Designing a minibinder against an archaeal Mvd1 C-terminal domain-containing protein

Our starting design is a 67-residue minibinder that lays three strands, a loop and a short helix against the target, an Mvd1 C-terminal domain-containing protein from a Nitrososphaerota archaeon.

The target sequence: MFAASAARSLVGGFSRLYAGEGDDSCYASRFADEKTMDLRMVIVPLPLRVRTEDAHREVETSPFFQARIRSAQKRCDEMEKAILGDDLQRVGELAEQDTLELHAITMTGADRLLLMTEDSIRIIRKVREMRADGLEAYFSMQTGPTVYINTSERHLERVINGVSRLGYRAYPSRVGGEARVTSEPTNGK

The starting binder: MLELLSRTQEVESFERGGERYKAFTTEARFRDEDGNEIVLQSLSIAPANGSSPPSPLDALIAAPESR

The binder's strands cover the target's helical surface around His56, Phe65 and Ile69. Its loop makes backbone hydrogen bonds to the target's Leu17 and Ala19, and its helix rests by the target's Ile43 and Val175. Every structure and every change in binding here is computed, and none has been checked by experiment.

Each round makes substitutions in the best binder so far, the parent sequence, and is compared with it.

1. We begin with phenylalanine 14 to valine and tyrosine 21 to phenylalanine. On neighboring strands, Phe14 lies against the target's His56, Glu60 and Phe65, and Tyr21 against its Phe65 and Ile69. Predicted binding is much weaker, so both are discarded. Phe21 keeps the old contacts, but Val14 reaches only the target's Glu60. Losing a broad ring probably uncovers this patch, though the missing hydroxyl could also matter.

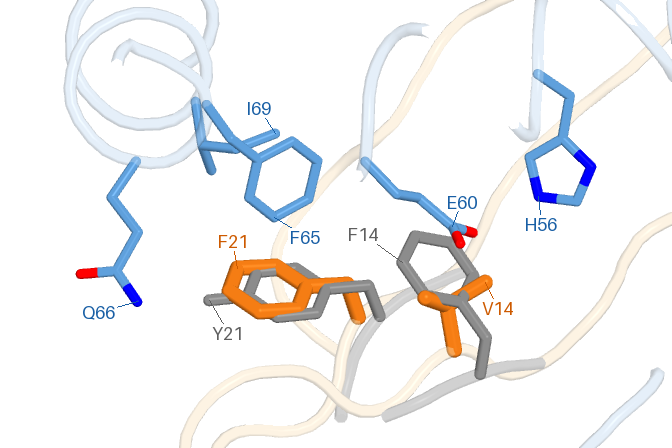
Tyrosine 21 to phenylalanine and phenylalanine 14 to valine near the target's His56, Glu60, Phe65 and Ile69, with old side chains gray, new ones orange and target residues blue. Each close-up shows one of several predicted models, with close polar atoms joined by dashes; the description keeps to bonds found in a majority of the models.

2. Next come glutamate 12 to leucine, phenylalanine 14 to glutamate and leucine 57 to isoleucine. Glu12, like Phe14, touches the target's His56, while Leu57 grazes its Tyr148. This set is predicted to be harmful and is dropped. Positions 12 and 57 keep their contacts, but Glu14 loses the target's Phe65 and sits near its Glu60, where like charges probably repel.

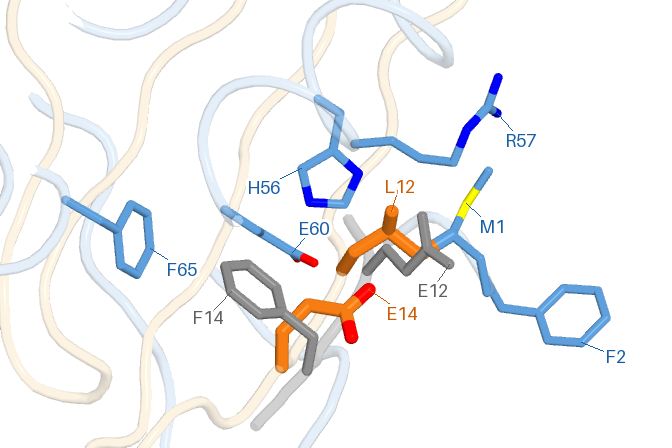
Phenylalanine 14 to glutamate and glutamate 12 to leucine, with the target's His56, Arg57, Glu60 and Phe65.

3. Now we try leucine 2 to valine, arginine 16 to methionine and leucine 40 to aspartate. Leu2 touches the target's Tyr171, Arg16 hydrogen-bonds to its Glu60 and Ser62 backbone, and Leu40 meets its Thr146 and Tyr148. The result is a predicted loss, and the parent sequence stays. The binder shifts, Met16 forfeits those bonds, and Asp40 bonds to the target's Tyr148. That may not repay the cost of taking a charge out of water.

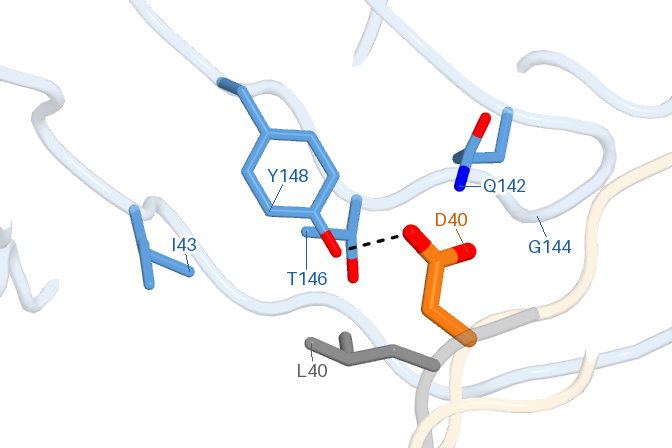
Leucine 40 to aspartate, with the target's Gln142, Thr146 and Tyr148.

4. We take alanine 48 to valine, alanine 62 to threonine and glutamate 65 to lysine. These loop alanines brush the target near Gly20 and Gly176, respectively, and Glu65 has no lasting partner. Predicted binding is about unchanged, so none is kept. Val48 reaches the target's Glu21, but the others remain peripheral, probably with little to contribute.

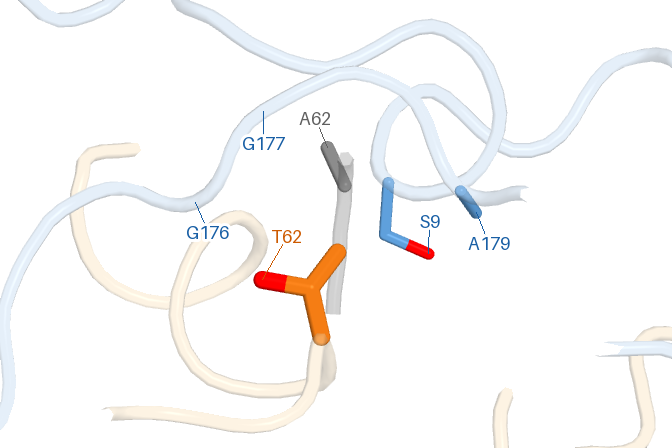
Alanine 62 to threonine near the target's Ser9, Gly176 and Gly177, with the old binder overlaid on the new pose.

5. This round combines lysine 22 to glutamine, leucine 43 to phenylalanine and leucine 60 to alanine. Lys22 bonds to the target's backbone at Gly20, Gly22 and Ser25, Leu43 touches its Ala55 and His56, and Leu60 its Ile43. The combination is predicted to be tolerated, without displacing the parent sequence. In a shifted pose, Gln22 retains some backbone bonds, Phe43 reaches the target's Val59 and Thr143, and Ala60 loses its Ile43 contact. Gains and losses may cancel.

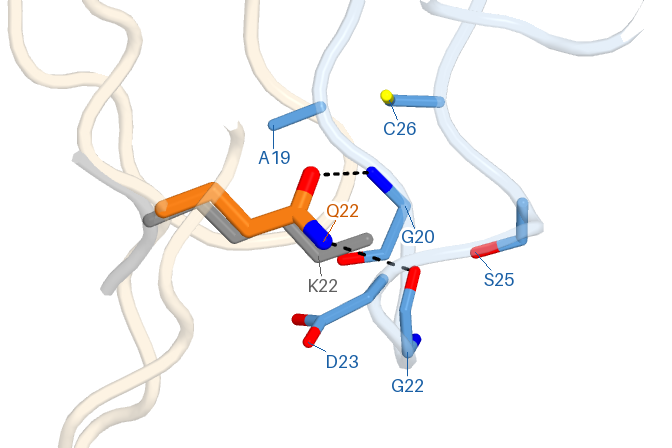
Lysine 22 to glutamine, with the target's Ala19, Gly20, Gly22, Asp23 and Ser25.

6. Here we have leucine 4 to glutamate, glutamate 10 to lysine and tyrosine 21 to alanine. Leu4 has no steady partner, Glu10 lies near the target's like-charged Glu53, and Tyr21 covers its Phe65 and Ile69. The predicted loss is large, and we discard the set. Lys10 forms a salt bridge with the target's Glu53, but Ala21 scarcely reaches the hydrophobic pair. The lost aromatic packing probably outweighs the new charge pair.

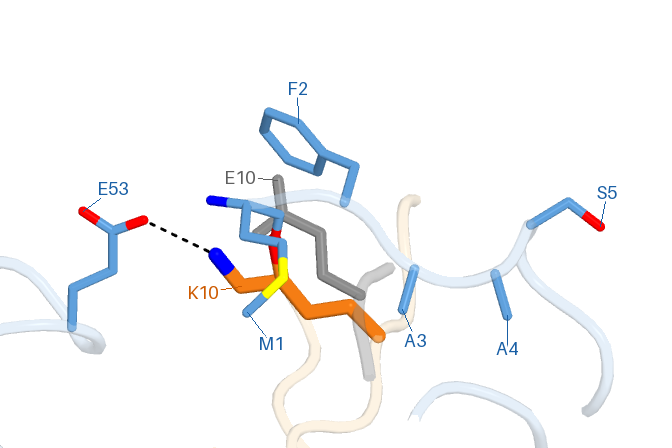
Glutamate 10 to lysine, with the target's Ala3 and Glu53.

7. We turn to phenylalanine 14 to asparagine, alanine 59 to valine and leucine 60 to isoleucine. Phe14 covers the target's helical patch, Ala59 touches its Val175 and bonds to Gly176, backbone to backbone, and Leu60 meets its Ile43. This variant is predicted to bind worse and is set aside. Val59 and Ile60 both reach the target's Met41, but the Gly176 bond disappears, and Asn14 offers only a hydrogen bond to the target's Glu60. The missing ring is again a suspect.

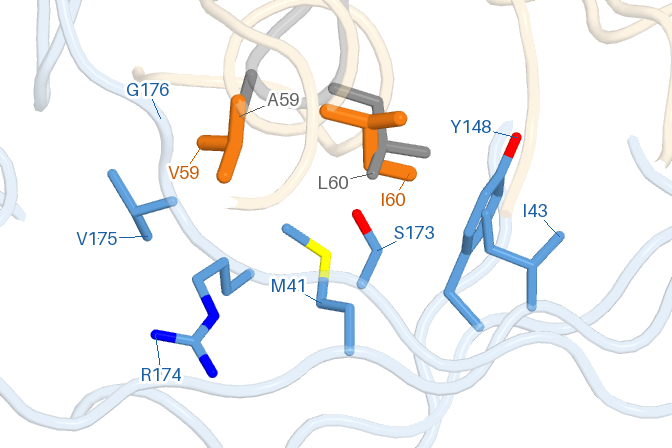
Leucine 60 to isoleucine and alanine 59 to valine, with the target's Met41, Ile43, Tyr148, Val175 and Gly176.

8. Consider arginine 16 to histidine, serine 52 to alanine and alanine 59 to leucine. Arg16 lies against the target's Glu60 and Phe65, Ser52 pairs with its Leu17 backbone, and Ala59 sits by its Val175. Predicted binding is stronger, and this becomes the parent sequence. His16 keeps its packing and the bond to the target's Glu60 backbone, and Ala52 preserves the pairing. Leu59 adds the target's Phe14 and Met41 while retaining the Gly176 bond. Filling that hydrophobic site is a plausible explanation, though no substitution is tested alone.

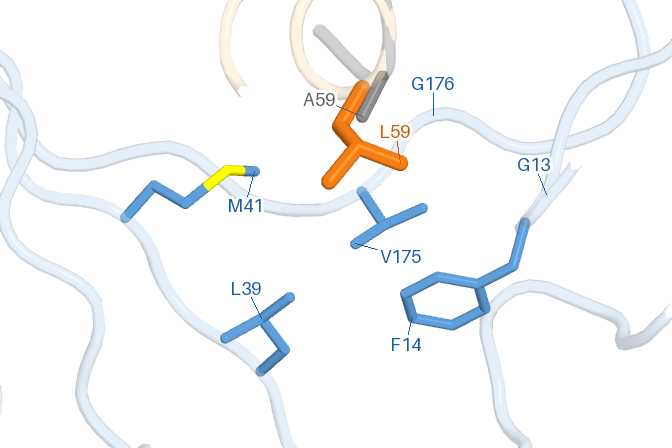
Alanine 59 to leucine, with the target's Phe14, Met41, Val175 and Gly176.

9. Next are serine 13 to alanine, lysine 22 to leucine and leucine 40 to asparagine. Ser13 and Lys22 hydrogen-bond to the target's loop around Asp23, and Leu40 rests on its Thr146 and Tyr148. Together they are predicted to be damaging, so none is retained. The pose moves, and Ala13 and Leu22 lose the loop bonds. Asn40 bonds to both old partners, but, as with aspartate, polar contacts may be a poor replacement for leucine's packing.

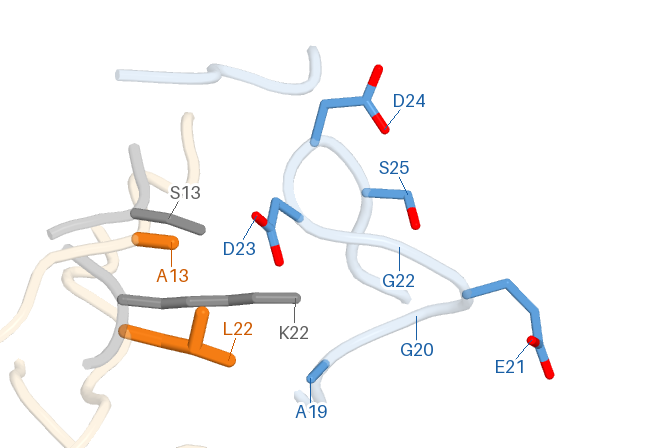
Lysine 22 to leucine and serine 13 to alanine, beside the target's loop from Ala19 to Ser25.

10. We try alanine 23 to leucine and aspartate 58 to glutamine. Ala23 touches the target's His56, while Asp58 has no steady partner in this parent sequence. The pair is predicted to bind worse and is dropped. Gln58 makes only glancing contact. Leu23 still meets the target's His56, but the binder shifts, its Phe14 leaves that histidine, and its Gln41 loses hydrogen bonds. The larger side chain may crowd the interface.

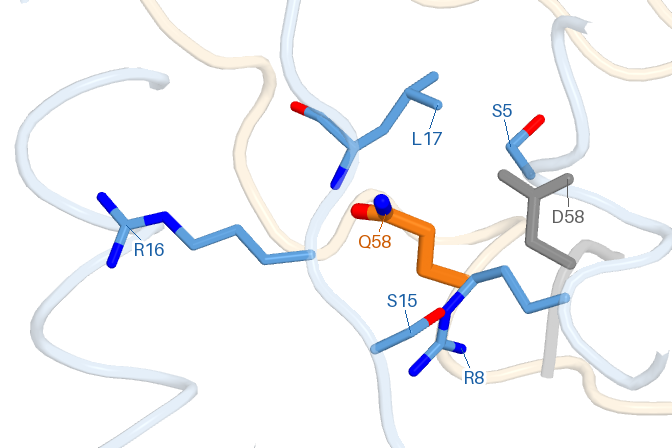
Aspartate 58 to glutamine near the target's Ser15 and Leu17, with the old binder overlaid on the new pose.

11. Now come serine 13 to tyrosine and glycine 50 to lysine, at residues that bond to the target's backbone at Asp23 and Ala19, respectively. The changes are predicted to be harmless but bring no gain, so the parent sequence stands. Both bonds disappear as the pose shifts, while Lys50 meets the target's Gln73. New packing may compensate.

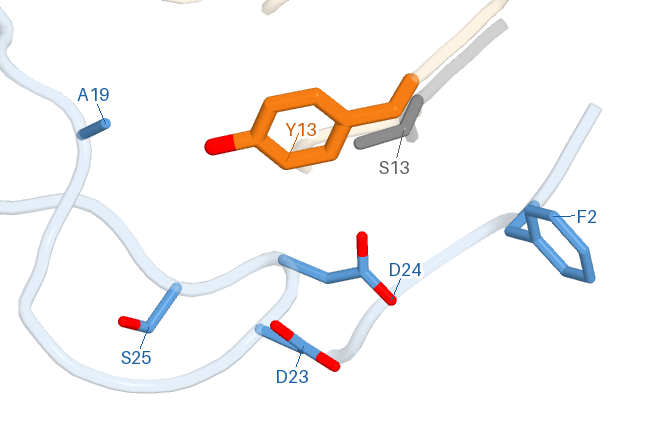
Serine 13 to tyrosine, with the target's Ala19 and Asp23.

12. This round pairs valine 39 to proline with alanine 48 to leucine. Val39, in a strand, touches the target's Leu48, and Ala48 skims its Ala19 and Gly20. We get a predicted gain, and both enter the parent sequence. Pro39 keeps the old contact and the binder's Leu48 remains peripheral, so their own contacts explain little. Elsewhere, the binder's Glu27 and Asn49 gain hydrogen bonds to the target's Thr52 and Gly20, perhaps through a subtle backbone adjustment.

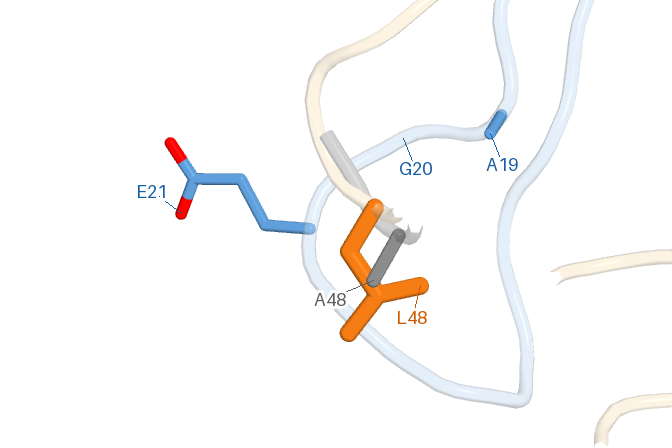
Alanine 48 to leucine, with the target's Ala19, Gly20 and Glu21.

13. Within the loop, we make glycine 50 to alanine, serine 51 to arginine and proline 53 to methionine. Gly50 pairs with the target's Ala19, Ser51 hydrogen-bonds to its Arg16, and Pro53 touches its Cys76 and Met79. Predicted binding is weaker, and we keep none. Ala50 holds its bond and Met53 reaches further, but Arg51 trades a hydrogen bond for a positive charge beside the target's Arg16. Repulsion is a likely cost, and losing proline may loosen the loop.

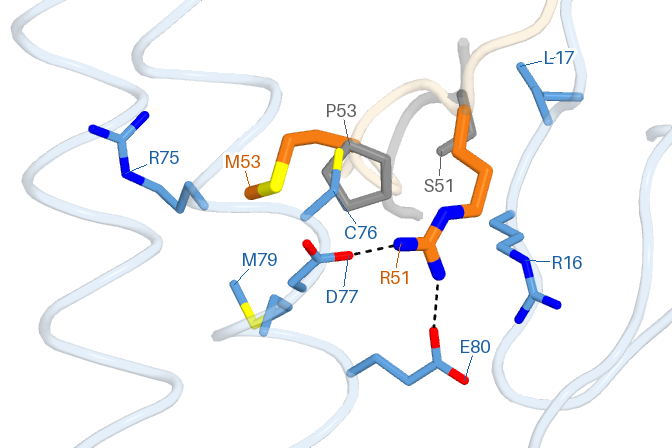
Serine 51 to arginine and proline 53 to methionine, with the target's Arg16, Cys76 and Met79.

14. We move to histidine 16 to threonine, threonine 25 to valine and leucine 48 to valine. His16 engages the target's Glu60 and Phe65, Thr25 its Thr52, and Leu48 grazes its loop near Gly20. This is predicted to be harmful, leaving the parent sequence in place. Val25 keeps its contact and Val48 meets the target's Glu21, but Thr16 retains only the target's Phe65. Like methionine earlier, it lacks the Glu60 backbone bond, which may matter.

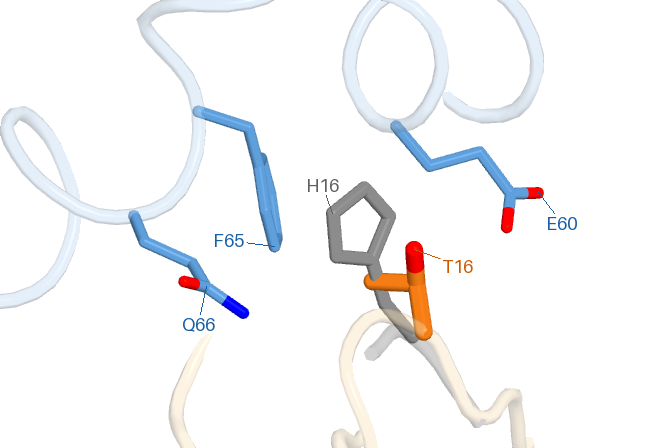
Histidine 16 to threonine, with the target's Glu60, Phe65 and Gln66.

15. Take glycine 17 to isoleucine and leucine 60 to isoleucine. Gly17 brushes the target's Gln66, and Leu60 rests on its Ile43. Predicted binding hardly moves, and neither is adopted. Ile17 stays marginal, while Ile60 adds the target's Met41, Tyr148 and Ser173, plus a backbone bond to its Gly177. The contacts do not explain the absence of a gain.

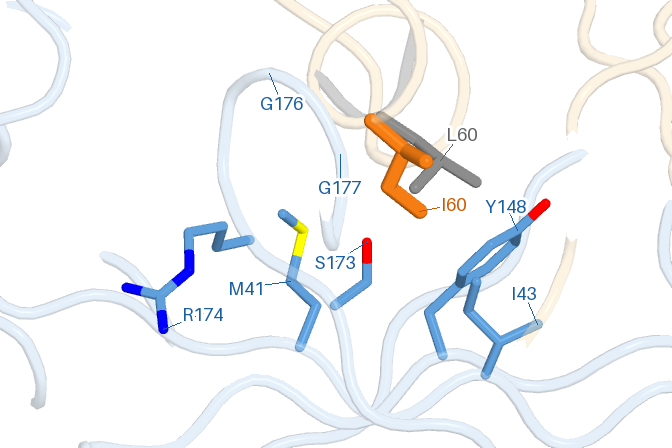
Leucine 60 to isoleucine, with the target's Met41, Ile43, Tyr148, Ser173 and Gly177.

16. Here we make leucine 43 to valine, alanine 46 to leucine and alanine 52 to aspartate. Leu43 touches the target's Ala55, His56 and Thr143, Ala46 skims its Ala19 and Gln73, and Ala52 pairs with its Leu17. The outcome is a predicted loss, so the set is dropped. Leu46 gains packing on the target's Leu17 and Ala19, and Asp52 keeps the backbone bond. Val43, however, loses the target's Ala55 and His56, suggesting it is too short.

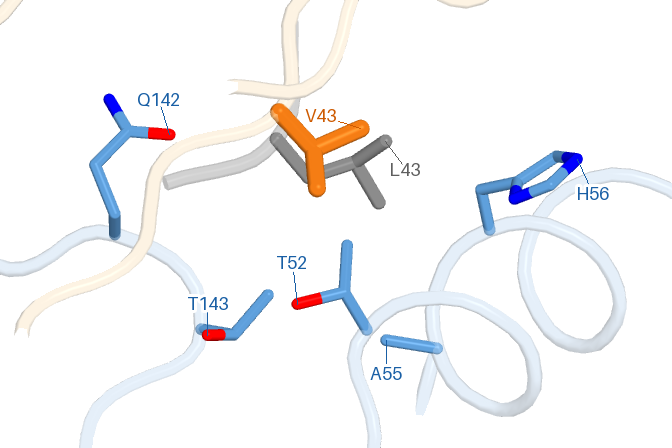
Leucine 43 to valine, with the target's Ala55, His56, Gln142 and Thr143.

The best design comes from round 12 and carries His16, Pro39, Leu48, Ala52 and Leu59. It is predicted to bind better than the start, with a confidently modelled interface.

Its sequence: MLELLSRTQEVESFEHGGERYKAFTTEARFRDEDGNEIPLQSLSIAPLNGSAPPSPLDLLIAAPESR

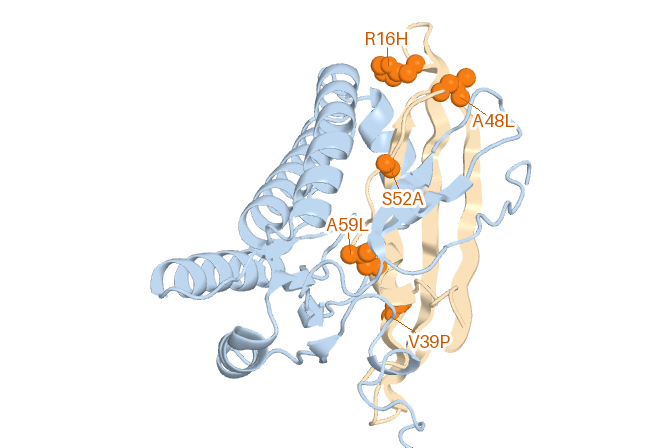
The final complex, with the target pale blue, the binder pale orange and side chains that differ from the start as orange spheres.

So what does this target want? Because substitutions came in groups, each preference is an inference. The predictions favor keeping the binder's aromatic Phe14 and Tyr21 over the target's His56, Phe65 and Ile69, with histidine or arginine at binder position 16 bonding to the target's Glu60 backbone. They favor hydrophobic bulk: leucine at 40, leucine or phenylalanine at 43, and leucine at 59, reaching the target's Phe14, Met41 and Val175. Binder position 22 suits a hydrogen-bond donor and position 23 a small side chain, while Pro39 and Leu48 are favored as a pair.

The predictions argue against removing either aromatic ring, making position 40 polar or shortening position 43. They also disfavor an acid at 14, beside the target's Glu60, and a positive charge at 51, beside its Arg16.